# Side-chain changes in a minibinder against an Acidobacteriota protein

The target was a metallo-beta-lactamase domain-containing protein from Acidobacteriota.

Target sequence: MHAADGAARHGVEHVIEGEAEQRSGDDLTLIPTPGHTRGHMVLLYRDKFLFTGDHLAWSPSKQKLIAFRDVNWYSWPEQTRSMIKLLRHRFEWVLPGHGRIHSDSAEAMHAHLARCVESMKKTP

Starting binder sequence: MILKILVDMLQDIIKHQVGSEYADEMLDLLVKVKENNDEDYLDKMLELLEKYEESEKEIEEEEEQ

Predicted structure:
């Protein structure tokens, strides 16, 4: 079994070469964001670059941050709670697995995130 | 190492979203991050990404008026 797969199944700390912690130094924060999948995480580099995977993306046509309801494979209510958790973090960039990269001031990105949270609360 | 996870995510992003001469240079820098375990190459790649985004915003502004 692959170590990364085993970590998810056994609750083992993960494996990043040589380090077995959720945090690595002062530059990177691993934030659990269950929702799209049970074990989803986002990565925040230097309180500036938020690597969001499938949790959060920027929509150029709508000019806002969005979450993908139709491809949620686990729990929308948990994804909403995970999005609320992100409000306490600071970032200027969203780098999603699907969707466009986008940057703005940290203040503007926080406002975009807050609007996304309110929209998610209204979507059953 | 956590750099490996970041590099894997960035390689996927660059391949699918950055359609310019910047993409080849960014991917080369990401390979060097893995080969050298060196954040200097990551910082250089992120500088190029910032330049790319700035360039894209200028184009969008001109096209919209």
């Amino acid at each position: 079994m692959h170590a990364a797969d085993g970590a998810a199944r056994h609750g083992v700390e993960h494996v990043i070469e040589g380090e077995a912690e959720q945090r690595s130094g002062d530059d990177l924060t691993l934030i659990p964001t269950p929702g799209h999948t049970r074990g989803h995480m986002v990565l925040l580099y230097r309180d500036k670059f938020l690597f969001t995977g499938d949790h959060l993306a920027w929509s150029p046509s709508k000019q806002k941050l969005i979450a993908f309801r139709d491809v949620n494979w686990y729990s929308w209510p948990e994804q909403t709670r995970s999005m609320i958790k992100l409000l306490r973090h600071r970032f200027e960039w969203v780098l999603p697995g699907h969707g466009r990269i986008h940057s703005d001031s940290a203040e503007a990105m926080h406002a975009h995130l807050a609007r996304c949270v309110e929209s998610m609360k209204k979507t059953p | 190492m956590i750099l490996k996870i970041l590099v894997d995510m960035l390689q996927d992003i660059i391949k699918h979203q950055v359609g310019s001469e910047y993409a080849d240079e960014m991917l080369d820098l990401l390979v060097k991050v893995k080969e050298n375990n060196d954040e200097d190459y990551l910082d250089k790649m992120l500088e190029l990404l910032e330049k790319y985004e700035e360039s894209e915003k200028e184009i969008e502004e001109e096209e919209e008026q």

All structures and outcomes were computational predictions, assessed at the interface, rather than measurements.

## 1. p.Ile5Gly

Binder Ile5, in helix 1, only grazed target Leu43. When evaluated, p.Ile5Gly was predicted to bind about as strongly as the starting design, which remained the incumbent, the best design so far. Glycine made no lasting contact, suggesting that the original touch contributed little.

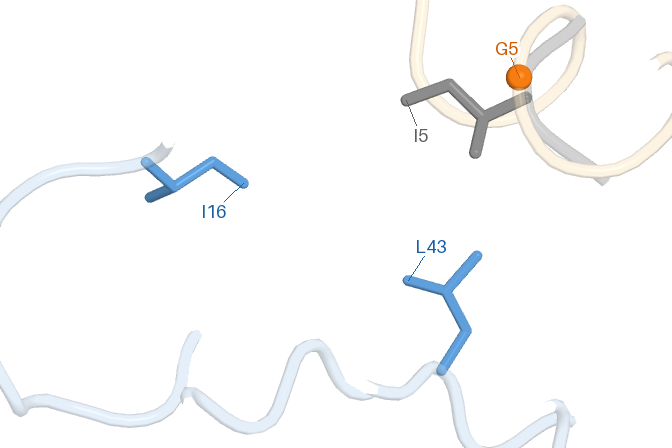
The p.Ile5Gly site, with the old side chain gray, the new residue orange, and target Ile16 and Leu43 blue. Dashes in these pictures mark polar contacts in a single prediction; only those that persist from model to model count as bonds in the text.

## 2. p.Glu53Tyr, p.Glu60Arg

In helix 3, binder Glu53 rested on target Trp93, while Glu60 had no stable partner. Following p.Glu53Tyr and p.Glu60Arg, the complex showed improved predicted binding, and this mutant became the incumbent. The tyrosine spanned target Trp93, Ile101, His102 and Ser103, hydrogen-bonding to His102 and the Ser103 backbone. Because the arginine found no partner, the tyrosine's broad ring and hydroxyl were the likelier source of the gain, although neither change was tested alone.

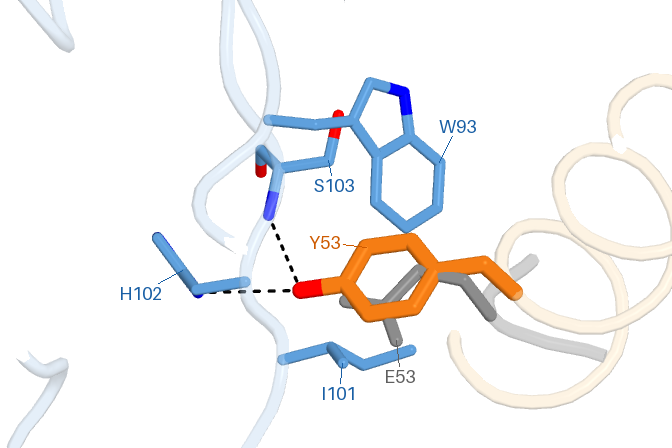
The p.Glu53Tyr change with target Trp93, Ile101, His102 and Ser103.

## 3. p.Ile2Val

Binder Ile2, near the start of helix 1, lay against target Leu28 and Leu30. With p.Ile2Val, the complex was expected to form about as readily, so the incumbent stayed. The shorter valine reached only target Leu28, implying that the Leu30 contact was dispensable.

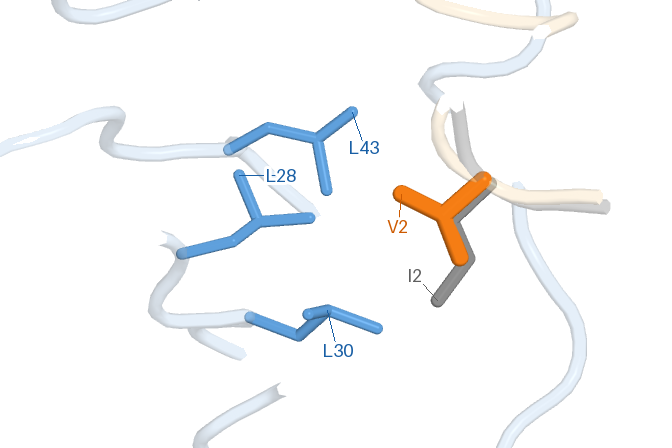
The p.Ile2Val change with target Leu28, Leu30 and Leu43.

## 4. p.Leu10Arg, p.Glu39Gln

Binder Leu10 touched target Phe51, and binder Glu39 formed a salt bridge with target Arg46 near the like-charged Asp27. The predicted effect of p.Leu10Arg with p.Glu39Gln on binding was negative. In a shifted pose, the glutamine traded the salt bridge for hydrogen bonds to target Asp27 and Tyr45, and the arginine left Phe51. Either the lost ion pair or a charge beside an aromatic surface could have been responsible.

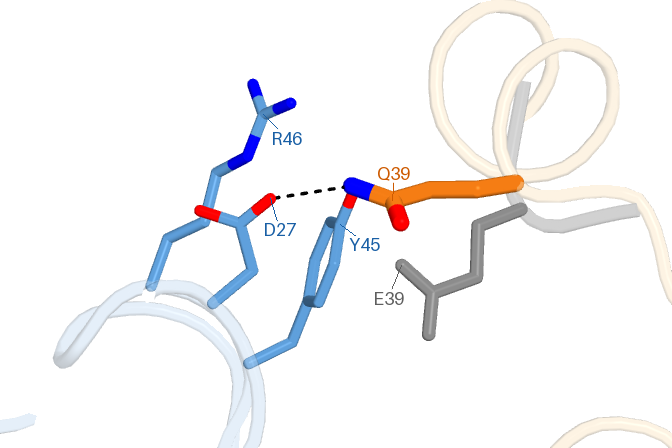
The p.Glu39Gln change with target Asp27, Tyr45 and Arg46, the old binder overlaid on the new pose.

## 5. p.Glu39Tyr, p.Leu46Gln, p.Glu50Arg, p.Tyr53Ile

These changes fell along helix 3, where binder Glu39 and Glu50 paired with target Arg46 and Lys48, binder Leu46 covered target Tyr45 and Phe49, and binder Tyr53 lay across target Trp93 and His102. Predicted affinity fell steeply. The mutant could not be placed reliably, so its contacts were unknown, but removing complementary charges and hydrophobic packing together plausibly undermined this helix's hold.

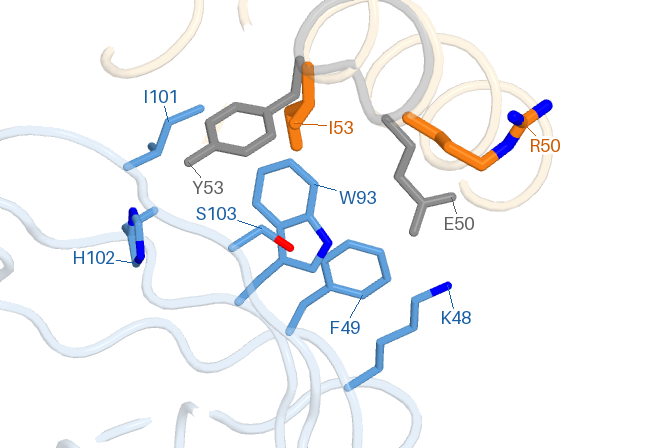
The p.Tyr53Ile and p.Glu50Arg changes, overlaid on the earlier pose, with target Lys48, Phe49, Trp93 and His102.

## 6. p.Ile2Met, p.Gln17Ala, p.Lys44Gln, p.Glu50Lys

Among the binder residues replaced, Ile2 touched target Leu28 and Leu30, Gln17 hydrogen-bonded to the backbone of target Gly99 and Ile101, Glu50 paired with target Lys48, and Lys44 was free. In simulations, the mutant bound about as favorably as the incumbent, which was kept. The alanine lost contact, and the new lysine sat near target Lys48. However, the pose moved, methionine reached target Ser24 and Leu43, and binder His16 bonded to the target Gly97 backbone, perhaps in compensation.

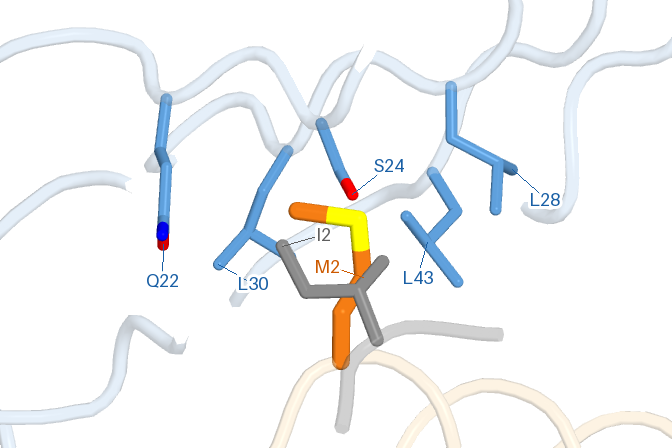
The p.Ile2Met change with target Gln22, Ser24, Leu28, Leu30 and Leu43.

## 7. p.Glu50Lys, p.Tyr53Ala

Binder Glu50 paired with target Lys48, and binder Tyr53 bonded to target His102 and Ser103. On evaluation, the p.Glu50Lys and p.Tyr53Ala mutant was predicted to bind more weakly than the incumbent. The binder shifted, and both new residues touched only target Trp93. Since the same lysine had been tolerated in mutant 6, losing the tyrosine seemed the likelier cause.

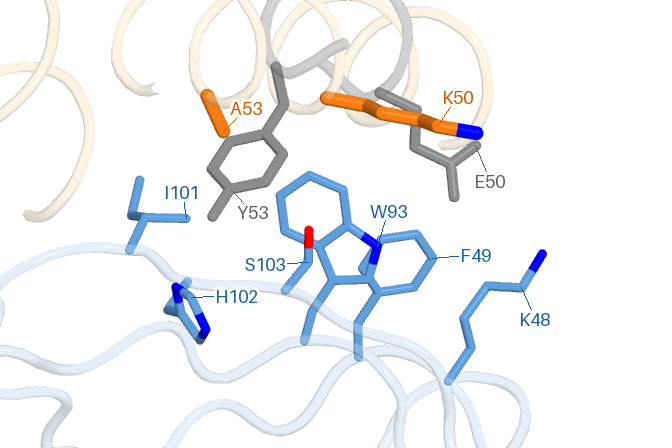
The p.Tyr53Ala and p.Glu50Lys changes with target Lys48, Trp93, His102 and Ser103.

## 8. p.Leu6Tyr, p.Leu10Phe, p.Leu46Phe, p.Leu49Phe

These binder leucines covered the target's strands, including Leu43, Tyr45, Phe49, Phe51 and Trp93. Following their replacement with aromatics, the modelled complex showed severely impaired binding. Each ring kept the old partners and reached further, so the contacts did not explain the loss. Crowding by rigid side chains was one possibility.

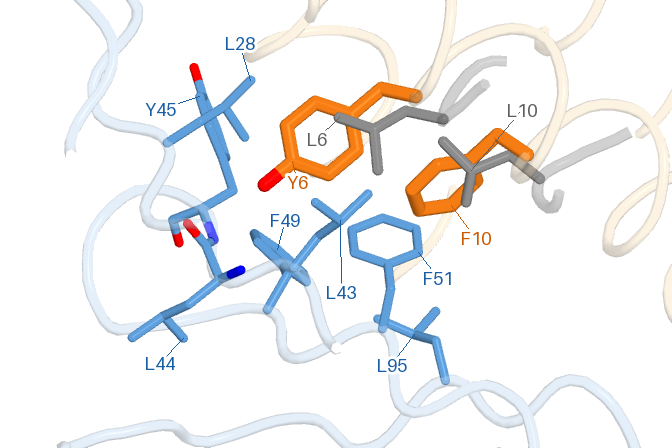
The p.Leu6Tyr and p.Leu10Phe changes with target Leu28, Leu43, Tyr45, Phe51 and Leu95.

## 9. p.His16Arg, p.Gly19Ser, p.Leu49Val, p.Glu62Ala

Of these binder positions, only Leu49 had steady partners, target Trp93 and Ile101. With all four changes, the complex was expected to form more readily, and the mutant became the incumbent. The arginine hydrogen-bonded to the target Gly97 backbone, the valine only brushed the leucine's partners, and the serine and alanine stayed unengaged. A long donor reaching the target's loop may have helped, but no change was isolated.

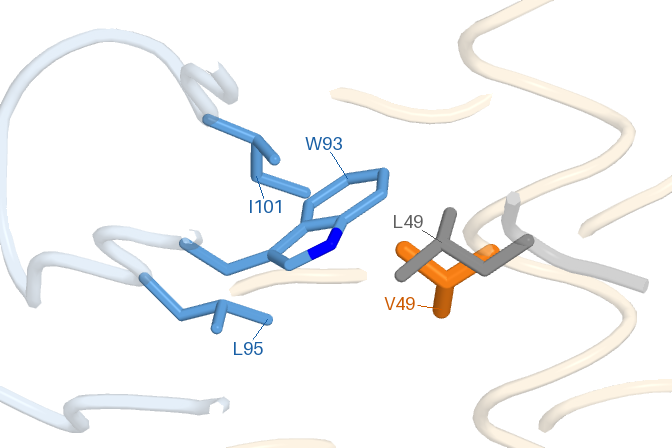
The p.Leu49Val change with target Trp93, Leu95 and Ile101.

## 10. p.Glu39Met, p.Tyr53Met

Binder Glu39 still paired with target Arg46, and binder Tyr53 bonded to target His102 and Ser103. The computed effect of p.Glu39Met with p.Tyr53Met on binding was negative. Binder Met39 retained packing against target Tyr45, and Met53 against target Trp93 and Ile101. Hydrophobic contact apparently could not replace the lost polar interactions.

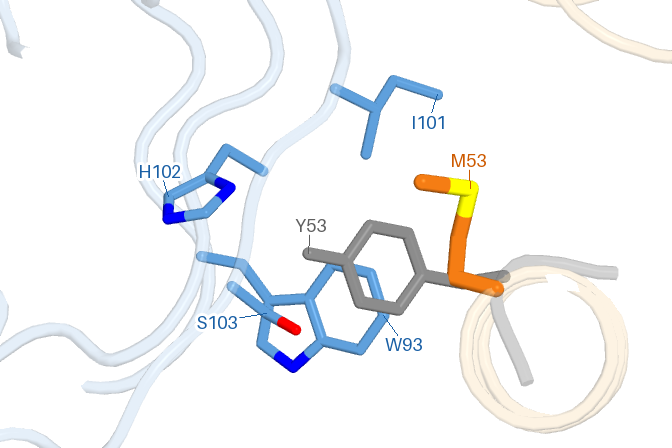
The p.Tyr53Met change with target Trp93, Ile101, His102 and Ser103.

## 11. p.Leu46Phe

Binder Leu46 sat against target Tyr45 and Phe49. Predicted affinity for p.Leu46Phe went down. The ring additionally reached target Phe51, while binder Glu39 lost its packing on target Tyr45. Leucine probably fitted this aromatic cluster better than a bulkier ring, consistent with mutant 8.

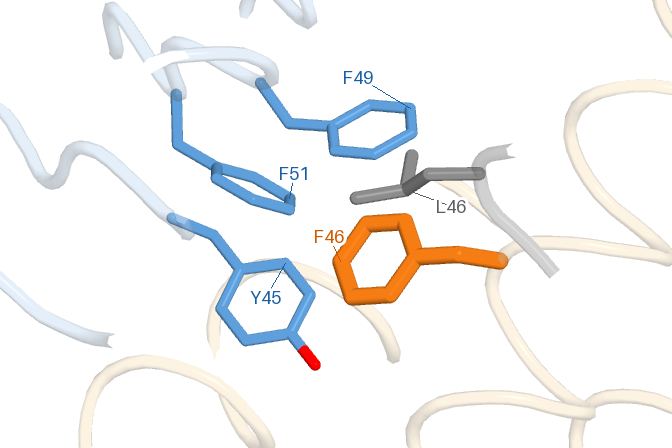
The p.Leu46Phe change with target Tyr45, Phe49 and Phe51.

## 12. p.Leu6Ala

Binder Leu6 contacted target Leu43 and Phe51. In simulations, p.Leu6Ala bound about as favorably as the incumbent and was not retained. Alanine kept only target Leu43, but binder Ile2 gained target Gln22 and Arg23, and binder Ile5 gained target Leu30, possibly offsetting the loss.

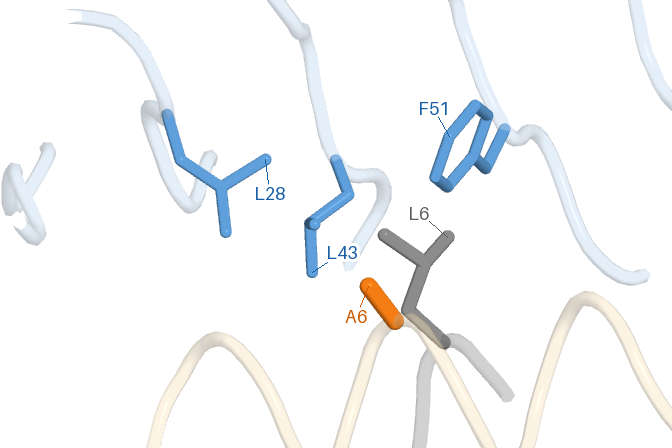
The p.Leu6Ala change with target Leu28, Leu43 and Phe51.

## 13. p.Glu50Val, p.Tyr53Leu

Binder Glu50 and Tyr53 both touched target Trp93 and supplied polar links to target Lys48, His102 and Ser103. Evaluated together, p.Glu50Val and p.Tyr53Leu were predicted to bind far more weakly than the incumbent. The pose changed, both new residues met target Phe49, and those links vanished. The polar interactions may have helped hold helix 3 in register.

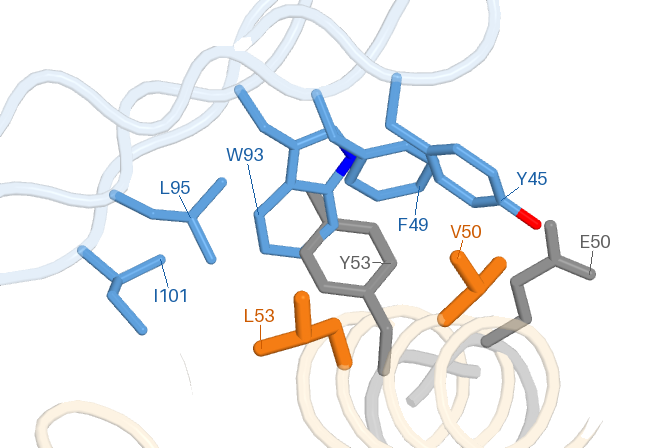
The p.Tyr53Leu and p.Glu50Val changes with target Tyr45, Phe49 and Trp93, the old binder overlaid on the new pose.

## 14. p.Gln17Val

Binder Gln17, late in helix 1, hydrogen-bonded to the backbone of target Gly99 and Ile101. Following p.Gln17Val, the complex showed improved predicted binding, making this mutant the incumbent. Valine merely skimmed target Ile101, but binder Ile5, Met9 and Asp12 gained packing on target Leu30, Leu43 and Gly97, respectively. The smaller residue may have let the helix settle, while glutamine's bonds perhaps scarcely repaid the cost of shedding water.

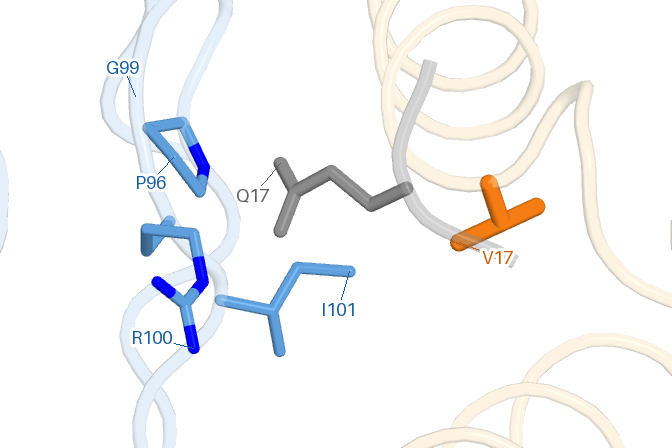
The p.Gln17Val change with target Pro96, Gly99, Arg100 and Ile101.

## 15. p.Leu42Ile

Binder Leu42, in helix 3, leaned on target Tyr45. With p.Leu42Ile, the complex was expected to form much less readily. Isoleucine kept that partner, so the local contact did not explain the penalty. Binder Val49 and Tyr52 both lost target Ile101, hinting that branching near the backbone disturbed packing further along the helix.

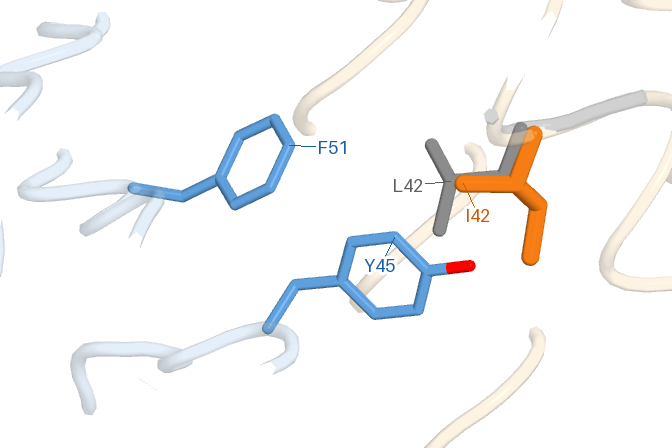
The p.Leu42Ile change with target Tyr45 and Phe51.

## 16. p.Ile2Thr, p.Leu6Ala, p.Leu10Gln, p.Tyr53Val

Binder Ile2, Leu6 and Leu10 together covered target Ser24, Leu30, Leu43 and Phe51, while binder Tyr53 engaged target Trp93 and Ile101 through Ser103. The predicted effect of the four changes on binding was strongly negative. No dependable pose emerged, possibly because both contacting helices lost hydrophobic surface at once.

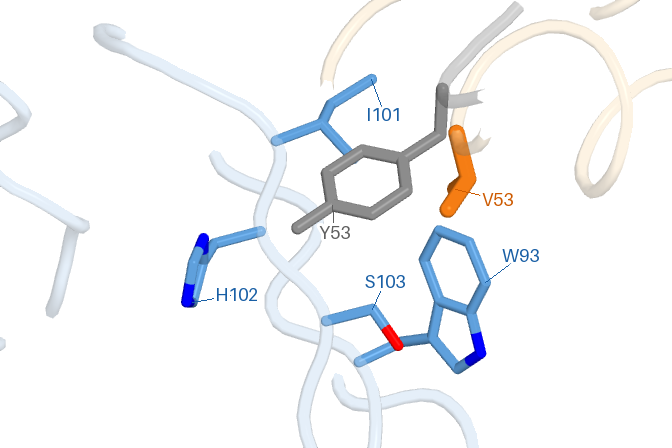
The p.Tyr53Val change, overlaid on the earlier pose, with target Trp93, Ile101, His102 and Ser103.

## 17. p.Ile2Met

Binder Ile2 now touched target Ser24 and Leu30. Predicted affinity for p.Ile2Met stayed about the same, and the incumbent stood. Methionine spread over target Gln22, Ser24, Leu28 and Leu43 without benefit, suggesting, as valine had, a permissive position.

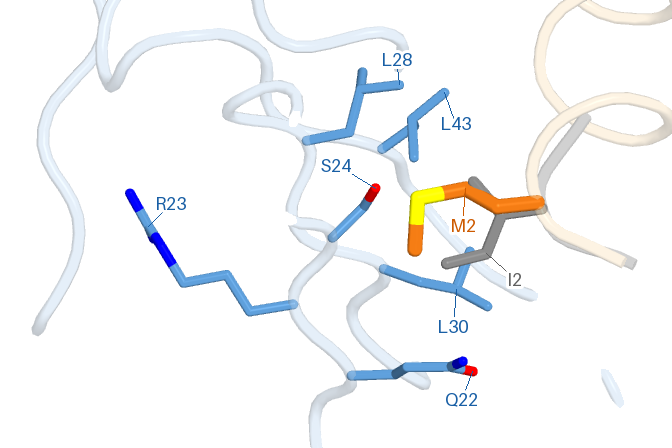
The p.Ile2Met change with target Gln22, Ser24, Leu28, Leu30 and Leu43.

## 18. p.Ile2Met, p.Ile13Ser, p.Ile14Val, p.Lys57Gln

Binder Ile13 nestled against target Phe51, Leu95 and Pro96, and Ile2 against target Ser24 and Leu30; binder Ile14 and Lys57 lacked steady partners. In simulations, the mutant bound far less favorably than the incumbent. Serine hydrogen-bonded to the backbone of target Leu95 and Pro96 but abandoned Phe51. Methionine alone had been neutral, and the valine and glutamine made little or no contact, so lost hydrophobic packing at position 13 was the leading explanation.

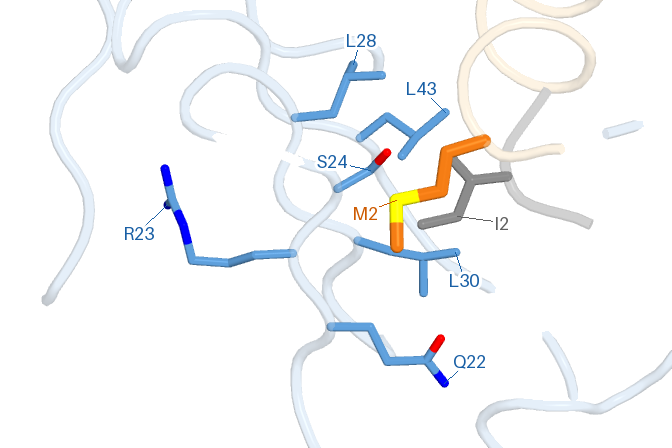
The p.Ile2Met change with target Gln22, Arg23, Ser24, Leu28 and Leu30.

## 19. p.Leu10Phe, p.Val49Leu

Binder Leu10 touched target Phe51, and binder Val49 touched target Trp93 and Ile101. On evaluation, the p.Leu10Phe and p.Val49Leu mutant was predicted to bind more weakly than the incumbent. Phenylalanine added target Phe49 and Leu95, whereas the restored leucine met only Trp93. Extra bulk at either site may have hindered close seating.

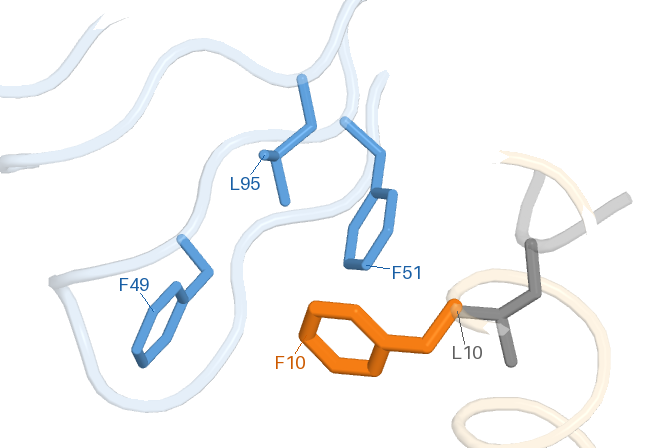
The p.Leu10Phe change with target Phe49, Phe51 and Leu95.

## The final design and the target's preferences

Mutant 14 was the best overall, with far better predicted binding than the start. It carried p.His16Arg, p.Gln17Val, p.Gly19Ser, p.Leu49Val, p.Glu53Tyr, p.Glu60Arg and p.Glu62Ala.

Final binder sequence: MILKILVDMLQDIIKRVVSSEYADEMLDLLVKVKENNDEDYLDKMLELVEKYYESEKEIREAEEQ

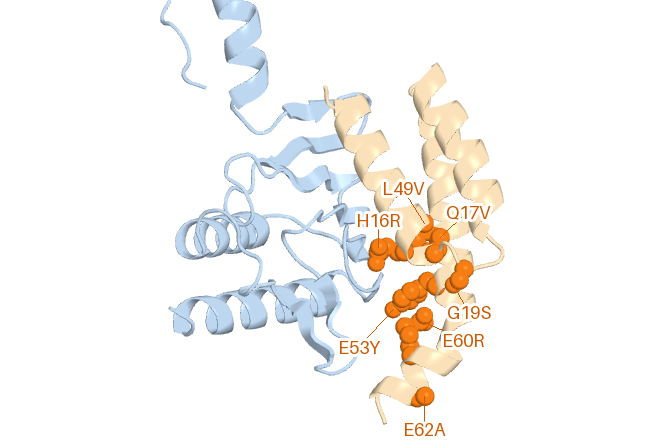
The final complex, with the target pale blue, the binder pale orange and side chains differing from the start as orange spheres.

The predictions favored moderately sized hydrophobic side chains against the target's strands. On helix 1, binder Met9, Leu10 and Ile13 covered the patch around target Phe51, with Arg16 bonding to the target's loop backbone and valine preferred over glutamine at 17. Binder positions 2, 5 and 6 tolerated the single changes tried.

On helix 3, the predictions favored leucines at 42 and 46 against target Tyr45, with binder Val49 and Tyr53 over target Trp93 and Ile101. The tyrosine also hydrogen-bonded to target His102 and Ser103, and every mutant replacing it fared worse, though always alongside other changes. Acidic binder residues 39, 43 and 50 complemented target Arg46 and Lys48.

The predictions disfavored isoleucine at binder position 42 and phenylalanine at 46, along with combinations that put polar residues at 10 or 13, enlarged 10 and 49, or stripped helix 3 of its polar links. They appeared to reward close fit more than additional contacts.